# Editing a nanobody against an Omnitrophota cytotoxin

The target is a cytotoxin, or possibly one domain of it, from an unclassified member of Candidatus Omnitrophota.

Target sequence: MIKRIILADPLKKKLKDKKALPQQVKEKFCWCIERLFENDNRPSLRNKKIQGTENYWEFSITMNYRCVYRKDQDTAFILEIGKHEDVF

Starting nanobody, numbered sequentially along the chain: QVQLVESGGRLVQTGGSLRLSCAASGDIDSGDMLGWFRQAPGKEREFVAAIFEILDSSYYADSVAGRFTISRDNAKNTVALQMNSLKPEDTAIYYCAADNVLTLSDQYRYWGQGTQVTVSS

Structure prediction before any mutation:
């Protein structure tokens, strides 16, 4: 169960920027964060461990945007929000 | 280092309203989560309300939901707690707190000195 959430500094800048992310994505991200506090295994979150990593996870925010984070005990360190196609 | 100064605590009658204010100052990037906690005599400090400043999203303890509203002043560095429909059970010292970690526990890094709210019958 996640009790603490830390946002990476680049992500904080992205969230503050009016043009970096669509407003709908920011609003859905808040919803996803609340779900992480309740139960990080919730099916509607589509939370997936990234294959080949020890502690990295991802979930979809919308059809086109995903969030990557690192999980350590009860802490989630949110690393990035980006378009699915930007994994290049 | 962050300094937090609460104000607005006073004696009010049951059913009354009160607005608390918290002025934050300092040179630390630690204002991502701003919150209010309270402690009644002989009880543990408990979460009341918090705001995640970056997304302006608010969280409330069940005991105050619908009666209290947390808000941020557009002049910034000030957080307010509007308290309506006050009950004797709301009597406590109210503390302002700040951290750069999102949490609803009392593990905040910075704390004010507190302001006394007393609700009489």

All structures and binding outcomes described here come from computation, not from measurement.

Candidate 1. Two edits in the binder's CDR2, F to P at position 52 and Y to D at position 59, give a far poorer predicted binder than the starting design. Originally F52 rests against target L7 and Y59 against target E34. The candidate cannot be placed reliably on the target. Proline may distort the loop and aspartate may repel E34, but their effects cannot be separated. The starting design remains the current lead.

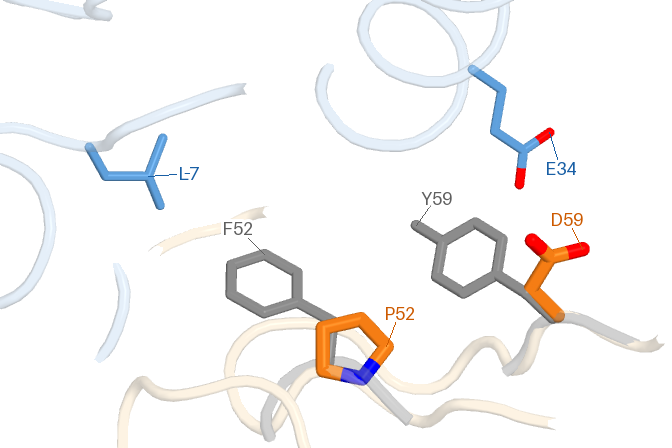
F to P at 52 and Y to D at 59 are laid onto the earlier pose beside target L7 and E34, with old side chains gray, new ones orange and target residues blue. The close-ups each come from a single predicted structure, whose polar contacts are dashed; the description keeps to bonds found in a majority of the models.

Candidate 2. With I to V at position 54 and T to R at position 103, predicted affinity falls sharply. In the current lead, I54 lies against target K12, L15 and K16, while T103 contacts target R4 and hydrogen-bonds to the backbone of K3. No dependable complex emerges. Valine may cover too little of the helix, or arginine may be unwelcome beside the basic K3 and R4.

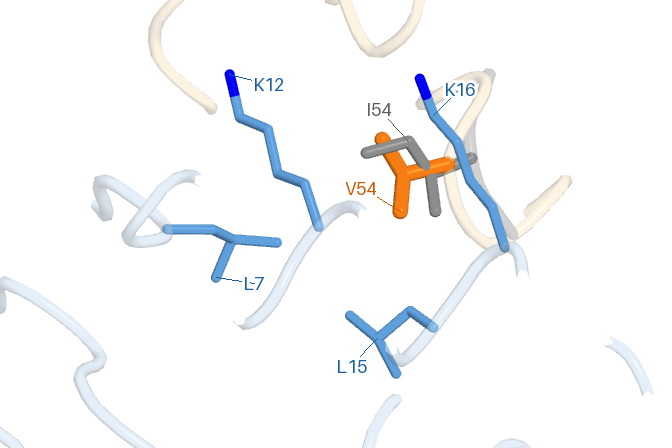
I to V at 54 is shown with target L7, K12, L15 and K16.

Candidate 3. Combining F to R at position 52 with I to L at position 54 ranks far lower. The new contacts are uncertain, but the first edit puts a charge where a ring meets the nonpolar target L7. The second changes the branching of the side chain that fits against target K12, L15 and K16. Either could spoil the fit.

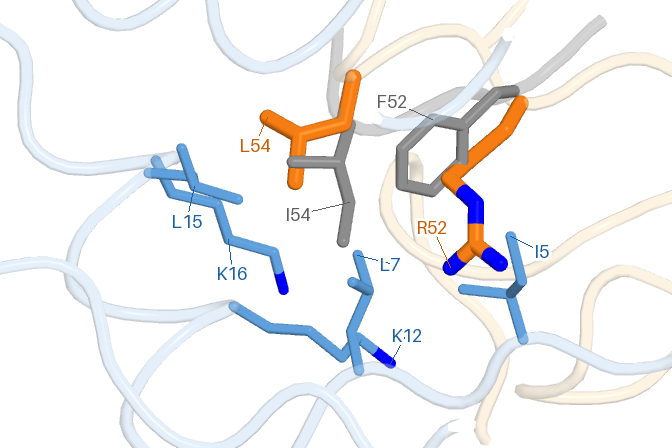
F to R at 52 and I to L at 54 appear with target I5, L7, K12, L15 and K16.

Candidate 4. Predicted binding is reduced by N to D at position 100 and L to W at position 102, both in CDR3. Binder N100 only grazes target K12, whereas L102 packs against target I5 and shares a backbone-to-backbone hydrogen bond with it. The candidate has no well-defined placement. Tryptophan may be too bulky beside this strand, though the added charge could also contribute.

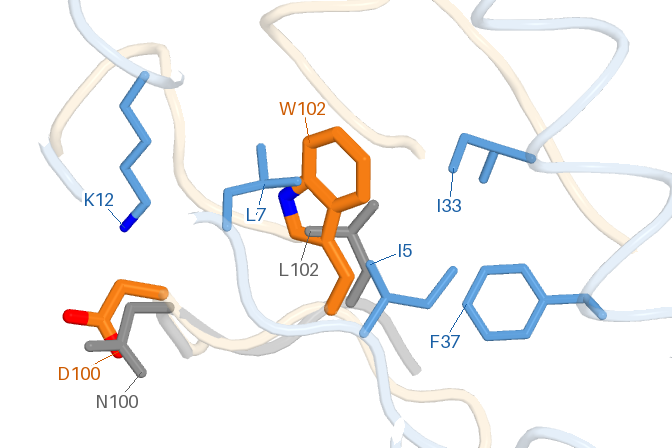
N to D at 100 and L to W at 102 are shown with target I5, L7, K12, I33 and F37.

Candidate 5. The pair I to M at position 54 and L to I at position 102 comes out ahead in the prediction. M54 retains the contacts with target K12, L15 and K16. I102 keeps the backbone bond and packing with target I5 and also reaches L7 and F37, suggesting that its shape suits this hydrophobic patch. Elsewhere, binder D29 gains a salt bridge to target K16, while binder D32 loses its bridge to K12 and binder L55 its packing against C30. Neither edit can be credited alone, and both pass into the new current lead.

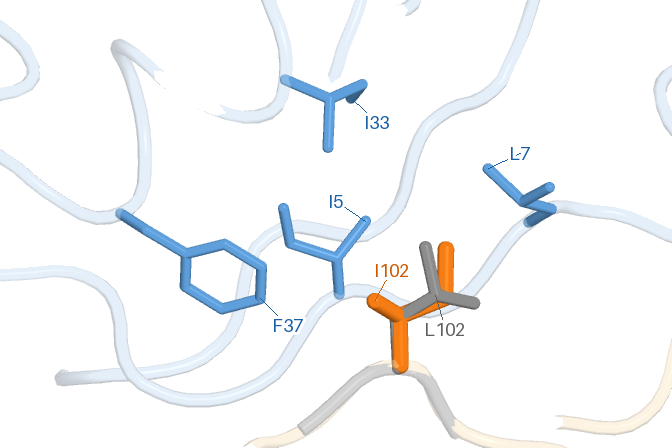
L to I at 102 is shown among target I5, L7, I33 and F37.

Candidate 6. Changing F to V at position 52 and L to V at position 104 makes a much poorer predicted binder. Binder F52 contacts target L7 in the current lead, and L104 only brushes target K3. Both replacements are nonpolar but smaller, so hydrophobic character alone appears insufficient at one or both sites. The modelled complex is too uncertain to show which.

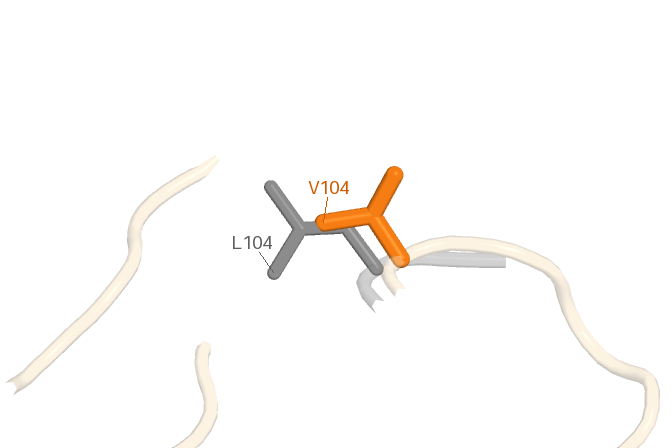
L to V at 104 is shown with no target residue near enough to draw.

Candidate 7. After G to Y at position 31 and M to S at position 54, predicted affinity falls steeply. Binder G31 lightly touches target K12, and the tyrosine finds no steady partner. S54 only skims target L7, K12 and L15, where methionine packs against the helix. The binder also loses the D29 bridge to K16 and the packing of F52 on L7 and L55 on L15, although L55 regains target C30. A small polar residue at 54 plausibly loosens the whole patch, but the tyrosine may share responsibility.

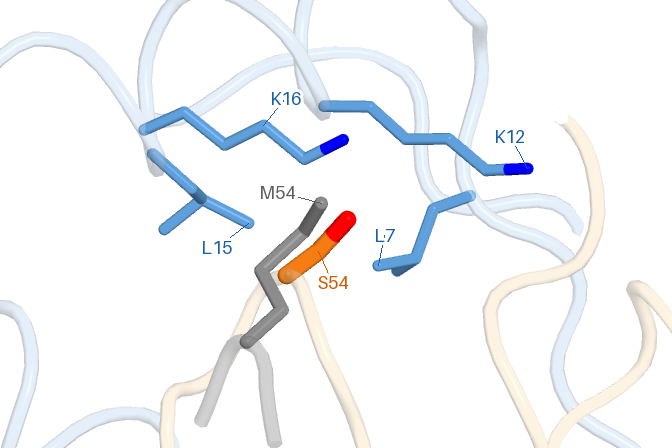
M to S at 54 appears with target L7, K12, L15 and K16.

Candidate 8. A single edit, L to P at position 104, ranks far below the current lead. The leucine's slight contact with target K3 does not explain so large a loss, and the candidate has no trustworthy pose. Proline restricts the backbone and lacks an amide hydrogen, so it may disturb neighbouring binder residues 102 and 103, which hydrogen-bond to the target.

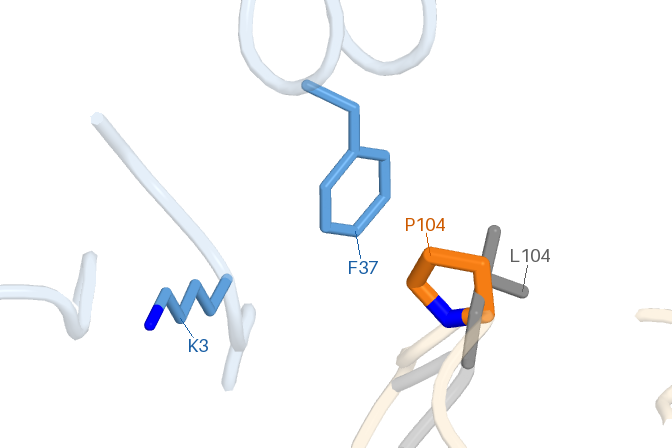
L to P at 104 is shown with target K3 and F37.

Candidate 9. Predicted binding is greatly reduced with Y to H at position 59 and L to G at position 104. Both original residues are peripheral in the current lead, Y59 glancing off target I33, E34 and F37, and L104 off target K3. These contacts explain little, and the new ones cannot be assigned. One possibility is that glycine leaves CDR3 too flexible.

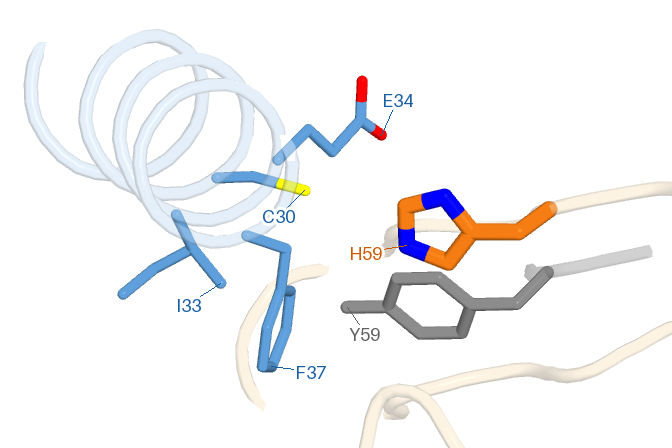
Y to H at 59 is shown beside target C30, I33, E34 and F37.

Candidate 10. The edits D to E at position 29 and L to Y at position 104 come out far behind in the prediction. Binder D29, in CDR1, forms a salt bridge with target K16, and glutamate keeps that charge on a longer side chain. Tyrosine adds bulk where leucine scarcely meets target K3. Without a reliable pose, a misplaced charge cannot be distinguished from a disturbed CDR3.

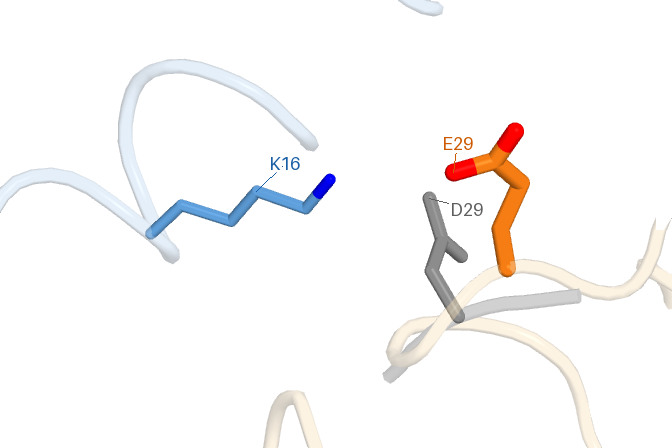
D to E at 29 is shown with target K16.

Candidate 11. On its own, L to F at position 55 gives a poorer predicted binder. The leucine sits against target L15 and F29, while the phenylalanine keeps F29, leaves L15 and reaches C30 and I33. Hydrogen bonds also appear from the binder's G31 backbone to target K12 and from its S57 to target E34. The added contacts bring no net benefit, perhaps because leucine's fit beside L15 matters more.

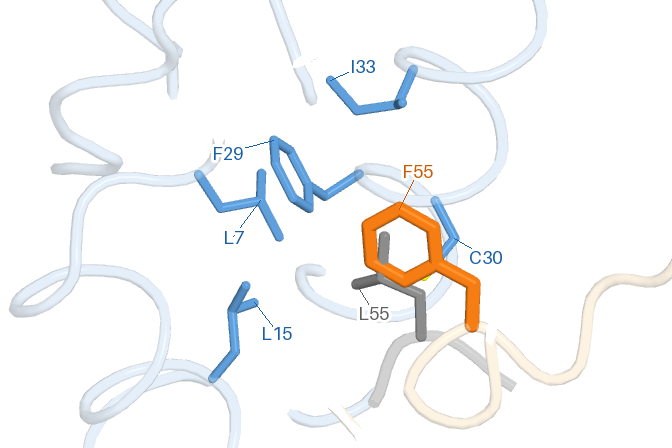
L to F at 55 appears among target L7, L15, F29, C30 and I33.

Candidate 12. With I to Y at position 102, predicted affinity falls a long way. The isoleucine combines a backbone hydrogen bond to target I5 with packing against I5, L7 and F37, and the tyrosine candidate finds no convincing placement. A large ring with a polar tip probably fits this patch badly, which agrees with the lower rank of the candidate carrying tryptophan here.

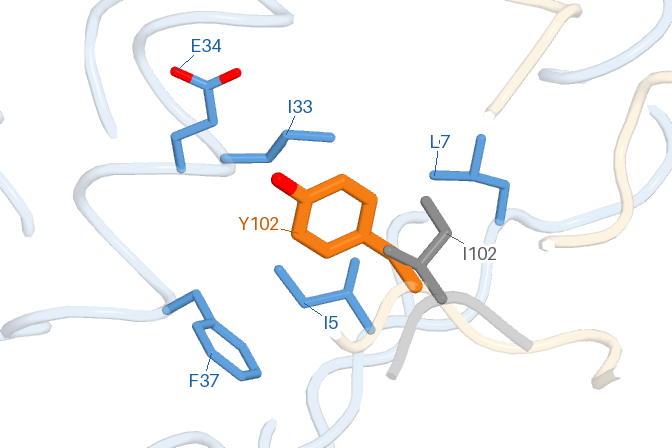
I to Y at 102 is shown with target I5, L7, I33, E34 and F37.

Candidate 13. Predicted binding is improved by V to D at position 101. Aspartate preserves valine's packing against target R4 and I6 and adds a salt bridge to R4. Binder D99 also gains a bridge to R4, and the backbones of binder G31 and N100 hydrogen-bond to target K12, although I102 stops packing against target I5. A short acidic side chain seems to complement the arginine while still fitting against the strand. This candidate becomes the current lead.

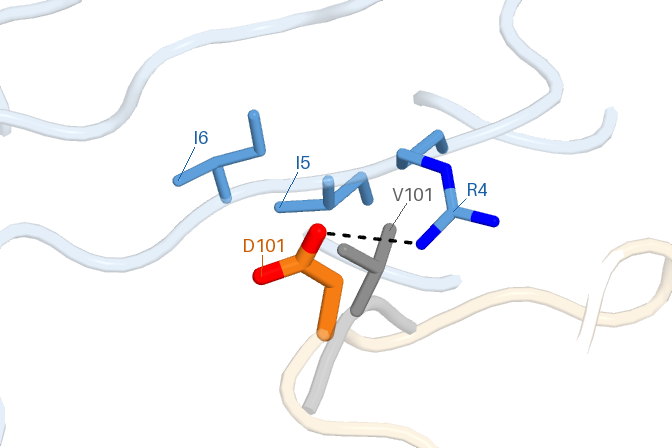
V to D at 101 is shown with target R4, I5 and I6.

Candidate 14. The edit D to E at position 101 ranks much lower. Glutamate still bridges to target R4 and contacts I6, but no longer packs against R4. The backbone hydrogen bond from binder Q107 to R4 also disappears, while I102 recovers its packing against target I5. Since the charge is the same, the extra methylene is the likely cause, upsetting the close arrangement around the arginine.

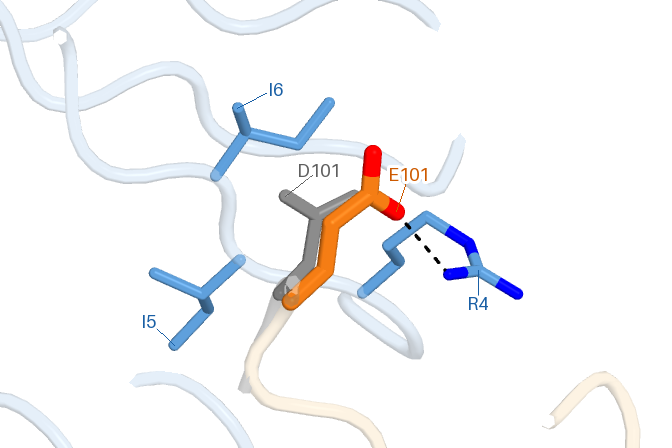
D to E at 101 is shown with target R4, I5 and I6.

Candidate 15. Together, D to R at position 101 and L to H at position 104 yield a far poorer predicted binder. Arginine puts a positive charge where aspartate pairs with target R4, so repulsion is a reasonable inference. However, the pose is unresolved, and replacing L104 near target K3 could also be costly.

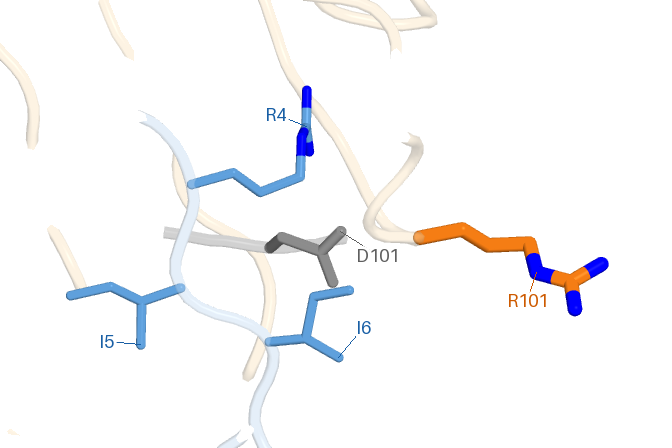
D to R at 101 is laid onto the earlier pose beside target R4, I5 and I6.

Candidate 16. With F to Y at position 52, predicted binding is essentially unchanged. Both rings lie against target L7, so the added hydroxyl appears to be tolerated without contributing much. The current lead keeps F52.

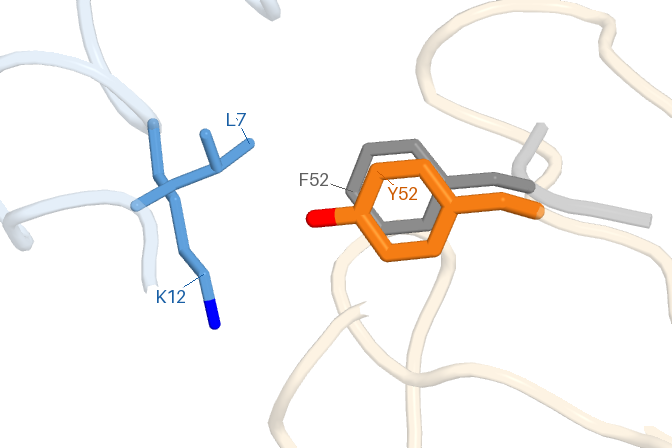
F to Y at 52 appears with target L7 and K12.

Candidate 17. Pairing S to G at position 30 with L to N at position 104 greatly reduces predicted binding. Binder S30 and L104 make only marginal contact with target K16 and K3, respectively, and the candidate cannot be positioned with confidence. The contacts do not account for the loss, which may instead reflect altered loop conformations.

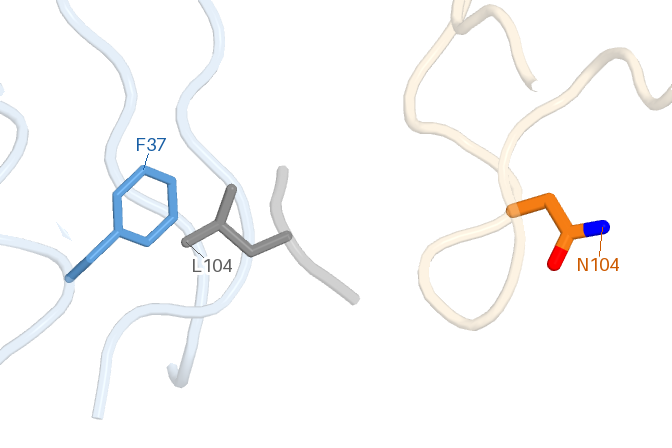
L to N at 104 is laid onto the earlier pose near target F37.

Candidate 18. The combination of F to H at position 52 and M to I at position 54 ranks higher. H52 has only a light contact with target L7, where phenylalanine packs against it, and the restored I54 covers target K12, L15 and K16. Binder D32 recovers its salt bridge to K12, and I102 its packing against target I5. In exchange, the binder loses the D29 bridge to K16 and the backbone bonds from G31 and N100 to K12. The gain may come from this redistribution, with neither edit isolated, and both are carried forward.

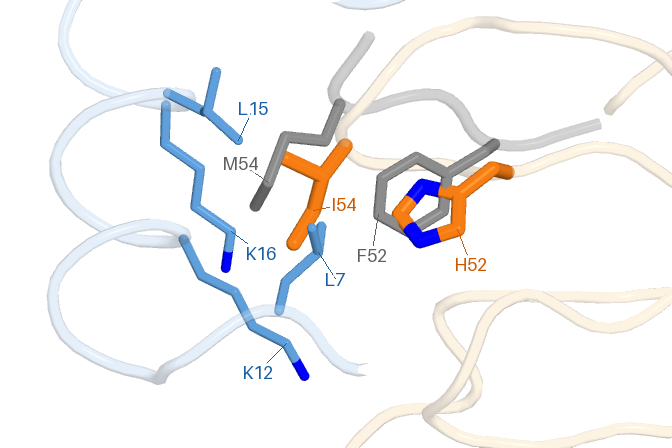
F to H at 52 and M to I at 54 are shown with target L7, K12, L15 and K16.

Candidate 18 is the best design overall and a far better predicted binder than the start, with a moderately confident modelled interface. Its net edits are F to H at position 52, V to D at position 101 and L to I at position 102.

Final sequence: QVQLVESGGRLVQTGGSLRLSCAASGDIDSGDMLGWFRQAPGKEREFVAAIHEILDSSYYADSVAGRFTISRDNAKNTVALQMNSLKPEDTAIYYCAADNDITLSDQYRYWGQGTQVTVSS

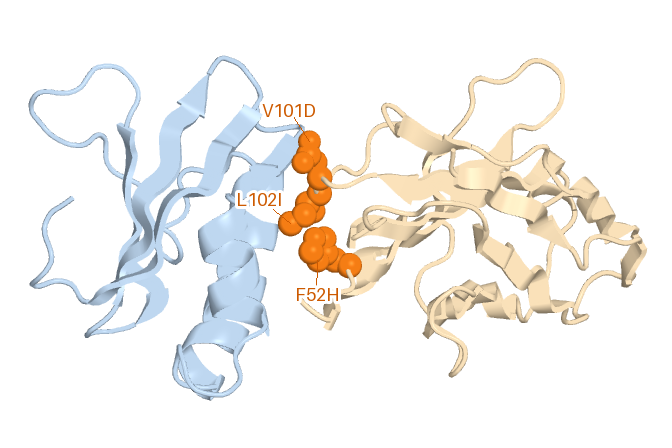
The whole final complex shows the target in pale blue and the binder in pale orange, with side chains that differ from the start as orange spheres.

Along the target strand from R4 to L7, the predictions favor a closely fitted CDR3. Binder position 101 does best with a short acidic side chain: aspartate joins D99 and the Q107 backbone around target R4, whereas glutamate fares much worse. At binder position 102 they favor a branched aliphatic residue, with isoleucine covering target I5, L7 and F37 while its backbone pairs with I5. Binder T103 adds a hydrogen bond to the backbone of target K3.

Against the target's helices, the predictions favor aliphatic packing with an acidic partner nearby. Binder I54, for which methionine also serves, meets target K12, L15 and K16, binder L55 meets L15, F29 and C30, and binder D32 pairs with K12. Binder position 52 accommodates the flat rings of F, Y and H.

The predictions argue against large aromatic residues at binder positions 55 and 102. They also disfavor P, R or V at 52, S, V or L at 54, and arginine at 101 or 103, although that evidence comes only from paired edits. Binder L104 is best retained: despite its slight contact with the target, every candidate that replaces it ranks far lower.